User: A loop phenylalanine, next to an arginine, stands out in this site on a Thoeris anti-defense 2-like domain-containing protein from Leptotrichiaceae. The binder is an antibody Fv, numbered sequentially along each chain.

Target: MTFSEAFTIIREDGAKAMRLPKWNNDVRVKVQNLDGTLCNTHPYLYVESRFGRVPWIPNYVELFAKEWEIV

Starting binder: VH: QVQLQQSGAELMKPGASVKISCKSTGYTSTRSVIEWIKQRPGHGLEWIGEILLFIGATNYNEKFKGKATFTADTSSNTAYMQLSSLTFEDSAVYYCARDDSATGSYLAPYWGQGTSVTVSS VL: DIVMTQSPSSLSASLGGRVTITCKASQDIGKHVGWYQHRPGKGPRLLIHYASDLQPGIPSRFSGGGSGRDYSFNISNLEPEDIATYYCLQHYGLATFGGGTKLEIK

Backbone model:
């Protein structure tokens, strides 16, 4: 699916993540939705991996990919 | 073009410690991972571990826990591996390698030239 | 730990010939395998990623394949610069190399 389609799904269901098929299996993009704290005033996207969590800054290859999967 | 330059050869005595540097030049990413690899004479390649430079998070091969310690200096784009309590088995060529993709793959196309460590009495 | 069993440990082949190297993983690794070339006097070079995808600039006479636990690497039309030791590397988990295959050309 496209980035736009996958993003729509994961923003509506915080239990879900999106990834590209050739990424290492531990690597996924998730939405951090608002949690009612002062430290979380806007939703954001992050990469979760075996290293932990870092903010996701997509590149154009990722944004224009059509192979996004929900996991 | 990404290039990795390692520090020079080291002649060490048993029980000492050594610190190998790996300087990355060219394009760098805040998601770049440095891999460390060992090759003893007459042996194959052996993975030591990895460090994500942006946050300093590390993963080690269990065999090298307590032997190798990774650090990084982001201001100089330099990763370090310290080997402690050197023995004759630590005599090897040590490589650093960097992937270009930052995340999504832990497979490194860019390699340093290697650093020879010789442990002798 | 995921063990990569690489075969054979050494090969001898003729110029213009073809060789096949295999790696068997101790578990399904989902094509998270790369193939490296280590020529004498040079640093290792990545040839293939994701089991079968050629790195940019690598000649098409290098190829790979496989899935699950069983992976293969092929060199066709052998050239003198192909004298090297070849390694598979799994990166599904914490990385492990195969034992290597030393290629000689007679």
């Amino acid at each position: 699916m496209t980035f736009s389609e996958a993003f729509t799904i994961i923003r509506e269901d915080g239990a879900k993540a999106m990834r590209l098929p050739k990424w290492n299996n531990d690597v996924r993009v998730k939405v951090q939705n608002l949690d009612g704290t002062l430290c979380n005033t806007h939703p954001y996207l992050y990469v979760e991996s075996r290293f932990g969590r870092v903010p996701w800054i997509p590149n154009y290859v990722e944004l224009f990919a059509k192979e996004w999967e929900i996991v | 073009q990404v290039q990795l330059q390692q520090s020079g050869a080291e002649l060490m005595k048993p029980g000492a410690s050594v610190k190998i540097s790996c300087k990355s030049t060219g394009y760098t990413s805040t998601r770049s991972v440095i891999e460390w690899i060992k090759q003893r004479p007459g042996h194959g390649l052996e993975w030591i571990g990895e460090i994500l430079l942006f946050i300093g998070a590390t993963n080690y091969n269990e065999k090298f826990k307590g032997k190798a310690t990774f650090t990084a200096d982001t201001s100089s784009n330099t990763a370090y591996m310290q080997l402690s309590s050197l023995t004759f088995e630590d005599s090897a060529v040590y490589y650093c390698a960097r992937d270009d993709s930052a995340t999504g793959s832990y497979l490194a196309p860019y390699w340093g030239q290697g650093t020879s460590v010789t442990v002798s009495s | 730990d995921i063990v990569m069993t690489q075969s054979p440990s050494s090969l001898s082949a003729s110029l213009g010939g073809r060789v096949t190297i295999t790696c068997k993983a101790s578990q399904d690794i989902g094509k998270h395998v790369g193939w490296y070339q280590h020529r004498p006097g040079k640093g290792p070079r990545l040839l293939i990623h994701y089991a079968s995808d050629l790195q940019p600039g690598i000649p098409s006479r290098f190829s790979g394949g496989g899935s699950g636990r069983d992976y293969s690497f092929n060199i066709s039309n052998l050239e003198p610069e192909d004298i090297a030791t070849y390694y598979c590397l799994q990166h599904y988990g914490l990385a492990t190399f195969g034992g290597g295959t030393k290629l000689e050309i007679k």

Reply: That is target F51, beside R50. Binder residues are marked heavy or light; all others are the target's. Every structure and effect here comes from computational prediction, not measurement. The template is the best design so far.

User: Heavy E50 forms a salt bridge with R50 and lies against F51, while heavy S105 grazes N24. Does heavy E50N + S105P make a weaker binder?

Reply: Yes, it is predicted to be weaker. Heavy N50 only brushes F51, heavy P105 has no steady contact, and heavy V33 and A57 leave F51. Losing the charge pair is a plausible cause, though proline may contribute.

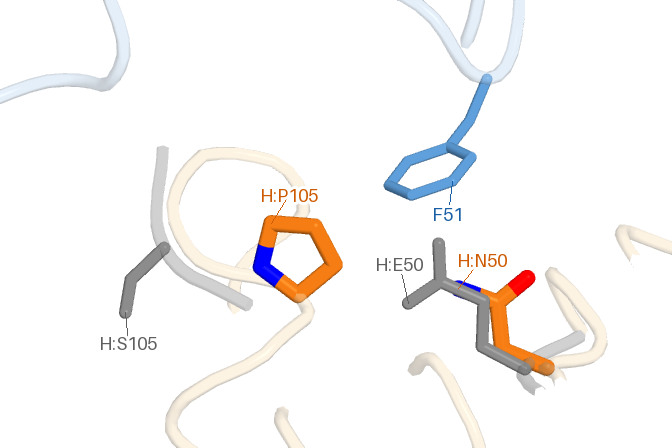
Heavy E50N + S105P near target F51, with the old binder overlaid on the new pose, old side chains gray, new ones orange and target residues blue. In every panel, a dashed line is a polar contact in that particular model; some don't hold up in repeat predictions, and the text doesn't count them.

User: Light Y50 rests on K22, and light Y92 on N25. With light Y50I + Y92K, would binding get stronger?

Reply: No, predicted binding weakens sharply. No reliable pose emerges, so contacts cannot show which lost ring matters.

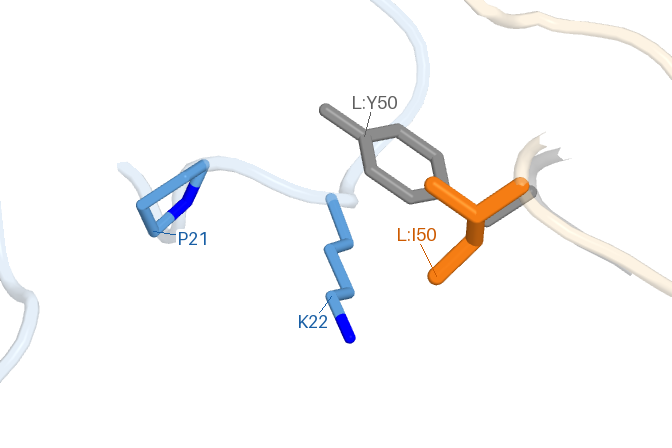
Light Y50I near target P21 and K22, overlaid on the earlier pose.

User: Light Y50 meets K22, and light L94 skims R50. Any penalty from light Y50N + L94I?

Reply: Yes, a computed penalty. Light N50 still meets K22, but light I94 has no lasting contact and heavy I55 slips from V54. Asparagine may support the lysine's long chain less well than a ring, though the mutations are not separated.

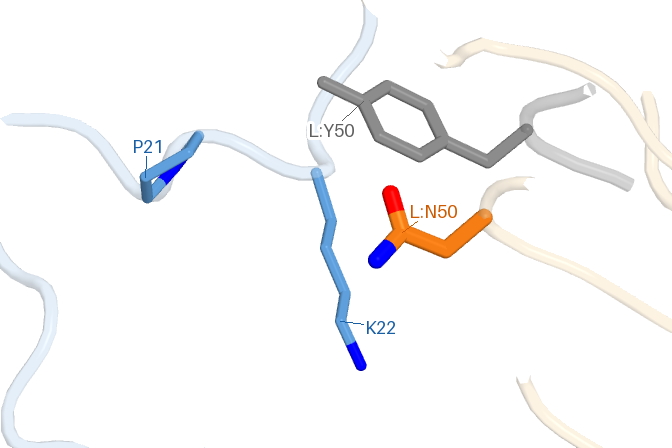
Light Y50N near target P21 and K22.

User: Heavy I55 sits against V54. Would heavy I55Y be a step backward?

Reply: No, the prediction is more like standing still. Tyrosine meets the same valine, so its extra bulk seems to add nothing.

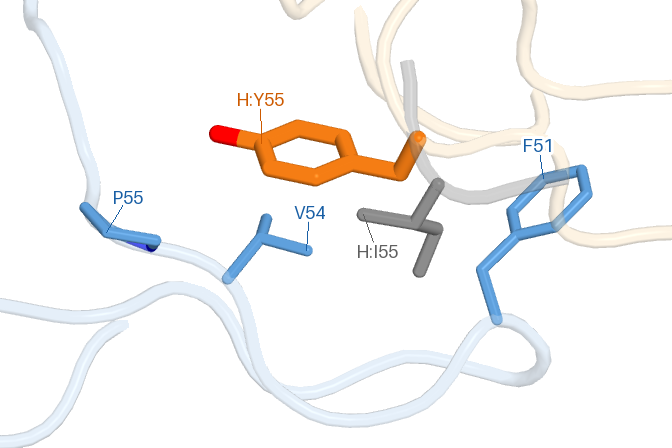
Heavy I55Y near target F51, V54 and P55.

User: In CDR-H3, heavy G104 shares a backbone hydrogen bond with N24, which heavy S105 grazes. Suppose heavy G104M + S105E were present. Would the binder be poorer?

Reply: No, it is predicted to be better, and this variant becomes the template. Heavy M104 keeps the backbone bond and reaches W23, V27 and V47, while heavy E105 lies against K22. Heavy A102 gains a backbone bond to N59, although light H91 loses a bond to N24. Covering a hydrophobic patch that glycine cannot reach probably helps, but either mutation could contribute.

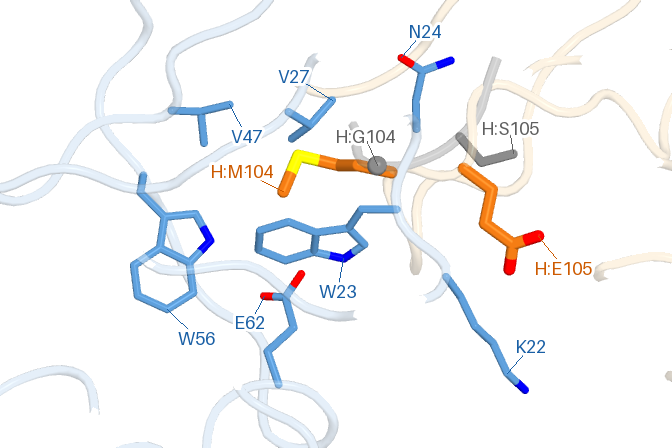
Heavy G104M + S105E near target K22, W23, N24, V27 and V47.

User: Heavy I55 now only brushes F51 and V54. Does heavy I55M weaken binding?

Reply: No, modelled binding is essentially unchanged. Methionine settles against V54, apparently a contact of little value.

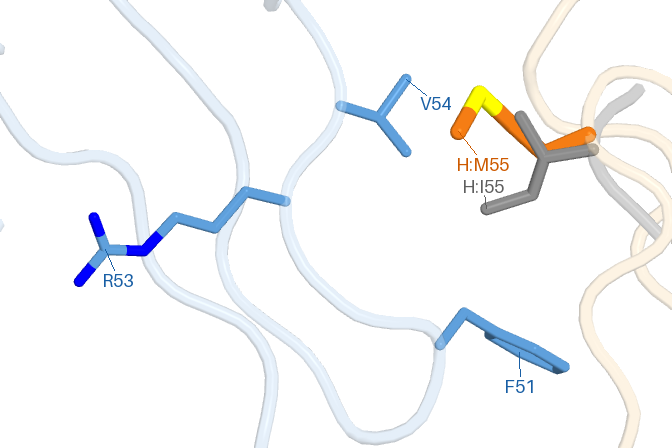
Heavy I55M near target F51, R53 and V54.

User: Heavy I55 has those glancing contacts, and light Y50 covers P21 and K22. Would heavy I55S + light Y50K strengthen binding?

Reply: No, it is expected to weaken instead. Heavy S55 makes no steady contact, light K50 hardly reaches P21 and K22, and light D53 loses its salt bridge to K22. A positive charge beside the target's lysine may be unwelcome.

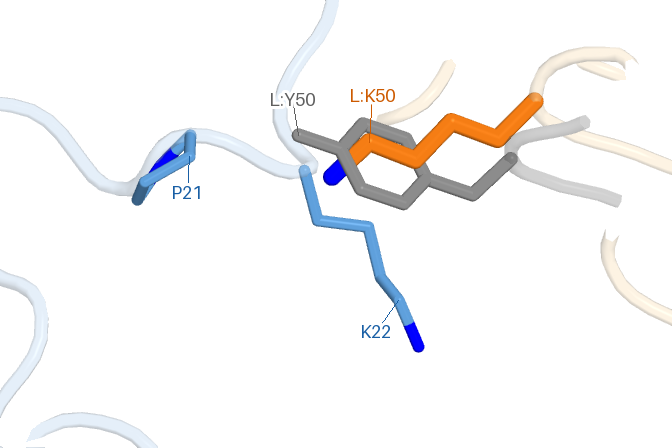
Light Y50K near target P21 and K22.

User: Heavy E50 pairs with R50, and heavy Y106 lies against N24, V27 and F51. Any penalty from heavy E50F + Y106S?

Reply: Yes, a large predicted penalty, with no dependable pose. Removing both a charge pair and a broad aromatic surface probably strips too much from the R50 and F51 loop's binding site.

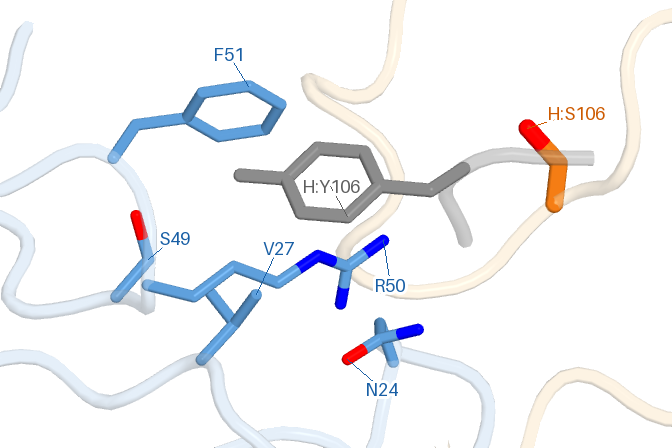
Heavy Y106S near target N24, V27, R50 and F51, overlaid on the earlier pose.

User: Would heavy E50W alone, replacing the glutamate against R50 and F51, be a step backward?

Reply: Yes, computed binding worsens greatly, and the pose is uncertain. Tryptophan could in principle stack on F51, but it is bulky and cannot balance the arginine's charge. This position appears to need its acid.

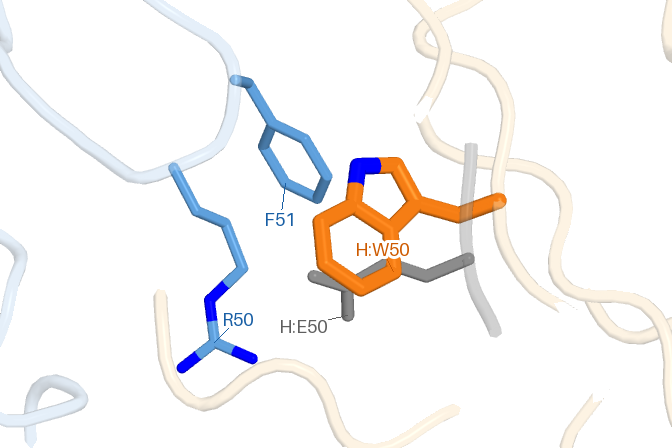
Heavy E50W near target R50 and F51.

User: Heavy Y106 touches N24, V27 and F51, and light Y92 hydrogen-bonds to N25. Suppose heavy Y106F + light Y92F were present. Would the binder be poorer?

Reply: No, it is predicted to be about as good. Heavy F106 only skims N24 and R50, light F92 stays against N25 without the bond, and light H91 regains its bond to N24. Both hydroxyls seem dispensable here.

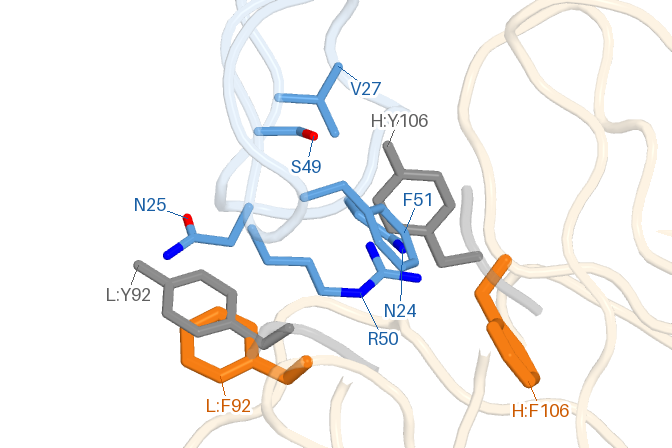
Heavy Y106F + light Y92F near target N24, N25, V27, R50 and F51.

User: Heavy M104 covers W23, V27 and V47, and light H32 rests on N24. Does heavy M104Y + light H32Y make a weaker binder?

Reply: No, a stronger one in the prediction, and it becomes the template. Heavy Y104 keeps the methionine's contacts and adds W56. Light Y32 hydrogen-bonds to R19 and the W23 backbone while lying along W23, N24 and N25. Fuller coverage around W23 may explain the gain, though this variant alone cannot divide the credit.

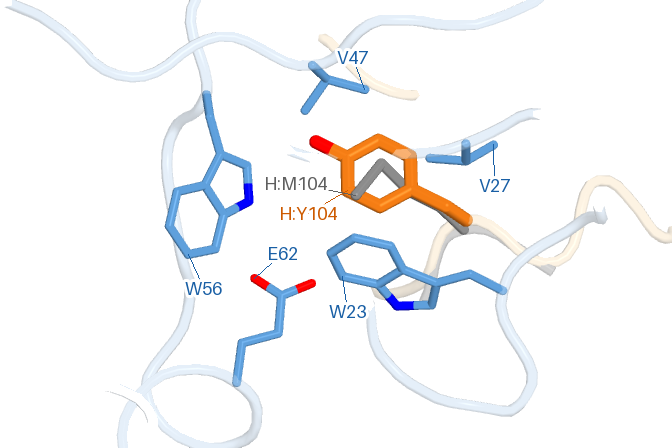
Heavy M104Y near target W23, V27, V47 and W56.

User: Light Y92 leans on N25. If the binder carried light Y92L, would binding strengthen?

Reply: No, modelled binding stays about the same. Leucine also meets N25, and light Y32 gains a bond to that residue's backbone. A ring seems unnecessary for this contact.

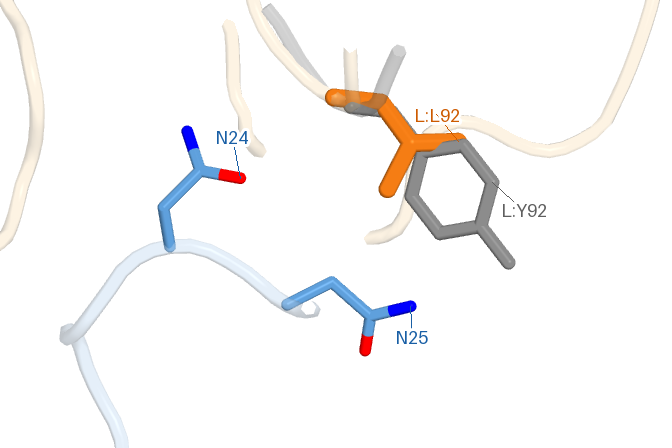
Light Y92L near target N24 and N25.

User: Heavy R31 bonds to the I57 backbone and pairs with E62, while heavy E50 pairs with R50. Any penalty from heavy R31S + E50F?

Reply: Yes, a severe predicted one, leaving no trustworthy pose. Two salt bridges lose their binder partners, a likely cause, although their shares cannot be separated here.

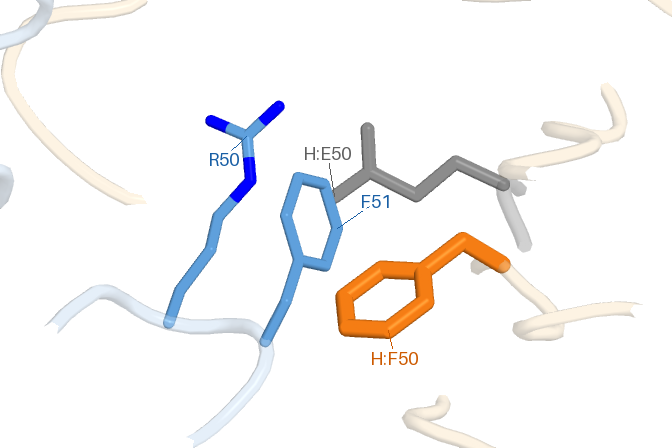
Heavy E50F near target R50 and F51.

User: Light Y32 bonds to R19 and spans W23 to N25. Would reverting it, light Y32H, be a step backward?

Reply: No, computed binding holds level. Histidine bonds to the backbones of P21 and W23, so either ring seems to serve. This suggests that heavy M104Y supplies much of the earlier gain. The template keeps light Y32.

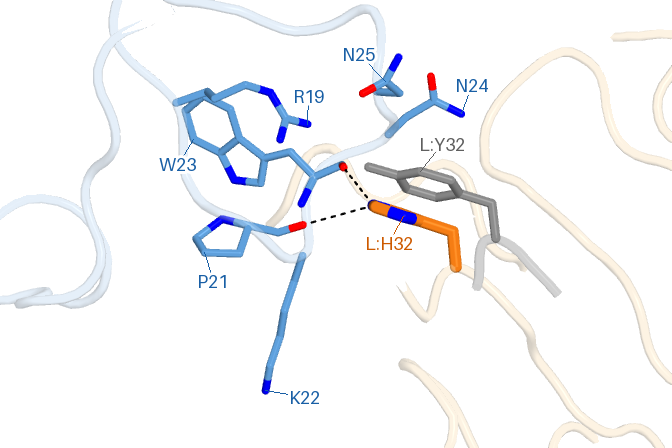
Light Y32H near target R19, P21, W23, N24 and N25.

User: Heavy A102 bonds through its backbone to N59, and heavy Y104 covers W23, V27, V47 and W56. Suppose heavy A102N + Y104L were present. Would the binder be poorer?

Reply: No, it is expected to be about as good. Both positions keep their backbone bonds, and leucine covers the patch except for W56. Hydrophobic fit may matter more than aromaticity, though the contacts do not explain why leucine would serve better than methionine.

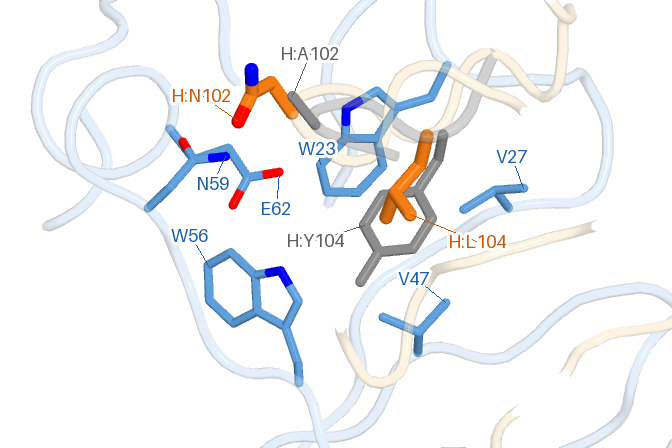
Heavy A102N + Y104L near target W23, V27, V47, W56 and N59.

User: Heavy L52 presses on F51, and light L94 grazes R50. Does heavy L52P + light L94N weaken binding?

Reply: Yes, predicted binding is weaker. Both contacts persist and others appear, including a backbone bond from heavy A57 to F51, so contacts do not explain the loss. Proline might strain CDR-H2, or light position 94 might prefer leucine.

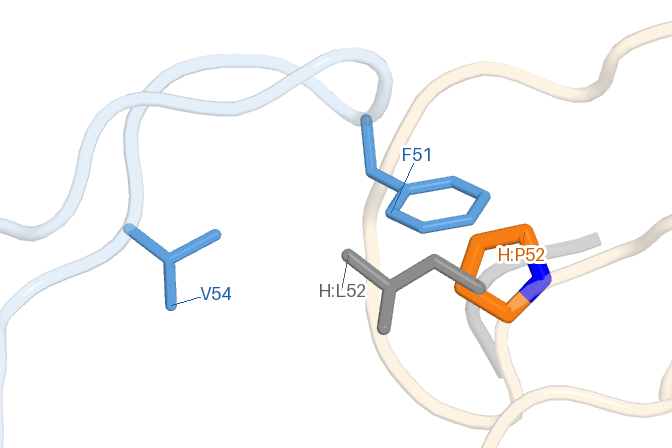
Heavy L52P near target F51 and V54.

User: Light H91 hydrogen-bonds to N24 through both backbone and side chain. With light H91Y, would binding get stronger?

Reply: Yes, it is predicted to strengthen, and this variant becomes the template. Tyrosine keeps the backbone bond and lays its ring against N24. New backbone bonds join heavy Y106 to N24 and light G93 to R50, suggesting that the larger ring helps seat both CDR3 loops.

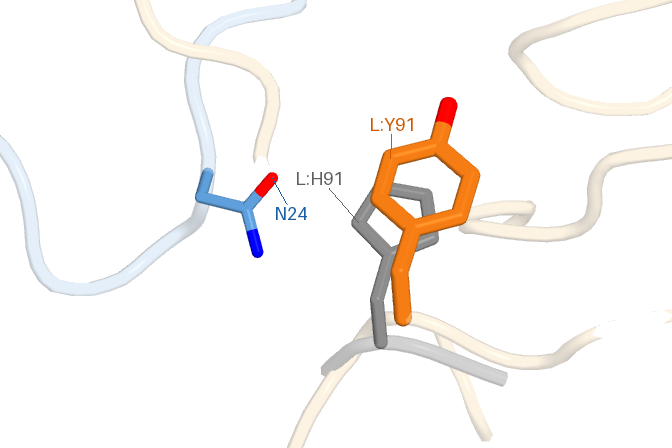
Light H91Y near target N24.

User: Heavy R31 still holds the I57 backbone and E62. Any penalty from heavy R31V alone?

Reply: Yes, a large computed penalty. Valine makes no stable contact, presumably because it lacks arginine's reach, charge and side-chain hydrogen-bond donors.

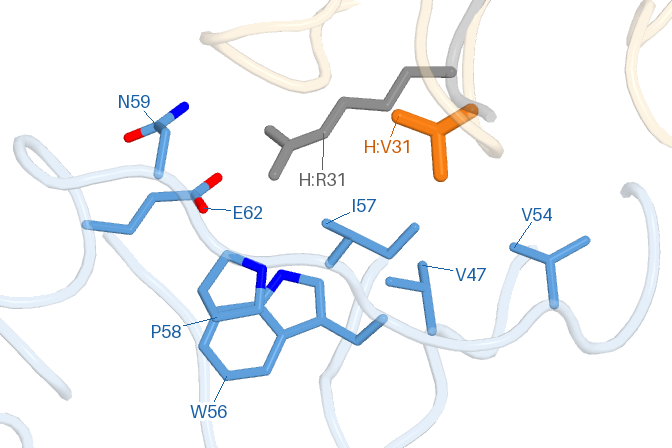
Heavy R31V near target I57 and E62.

User: Which design comes out best, and what does this target want?

Reply: The best carries heavy G104Y + S105E and light H32Y + H91Y. It is predicted to bind far better than the start, with a confidently modelled interface.

Final binder: VH: QVQLQQSGAELMKPGASVKISCKSTGYTSTRSVIEWIKQRPGHGLEWIGEILLFIGATNYNEKFKGKATFTADTSSNTAYMQLSSLTFEDSAVYYCARDDSATYEYLAPYWGQGTSVTVSS VL: DIVMTQSPSSLSASLGGRVTITCKASQDIGKYVGWYQHRPGKGPRLLIHYASDLQPGIPSRFSGGGSGRDYSFNISNLEPEDIATYYCLQYYGLATFGGGTKLEIK

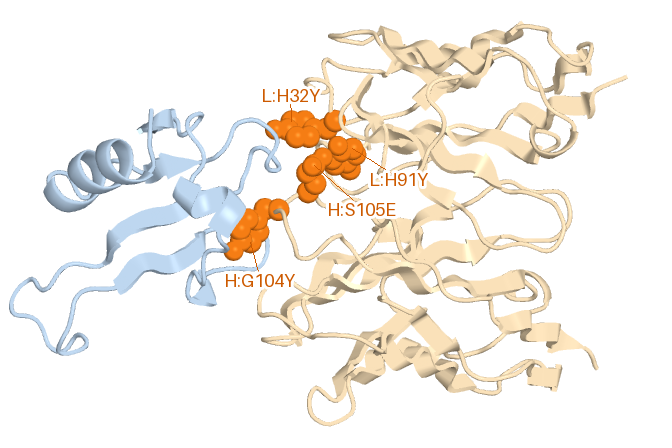
The whole final complex, with the target pale blue, the binder pale orange and side chains that differ from the start as orange spheres.

The predictions favor two charged anchors: glutamate at heavy 50 facing target R50, and arginine at heavy 31 reaching target E62 and the I57 backbone. Heavy V33, L52 and A57 give target F51 a nonpolar surround.

They also favor a bulky hydrophobic residue, tyrosine or leucine, at heavy 104 over target W23, V27 and V47, and tyrosine at light 91 against N24. The best design keeps light Y50 and D53 at target K22 and a ring at heavy 106. There is latitude at light 32 (tyrosine or histidine), light 92 (tyrosine, phenylalanine or leucine) and heavy 55 (isoleucine, methionine or tyrosine).

Above all, the predictions argue against trading either anchor for an uncharged side chain. On the less certain evidence of paired mutations, they also disfavor replacing light Y50 or L94, proline at heavy 52 or 105, serine at heavy 55 or 106, and lysine at light 92.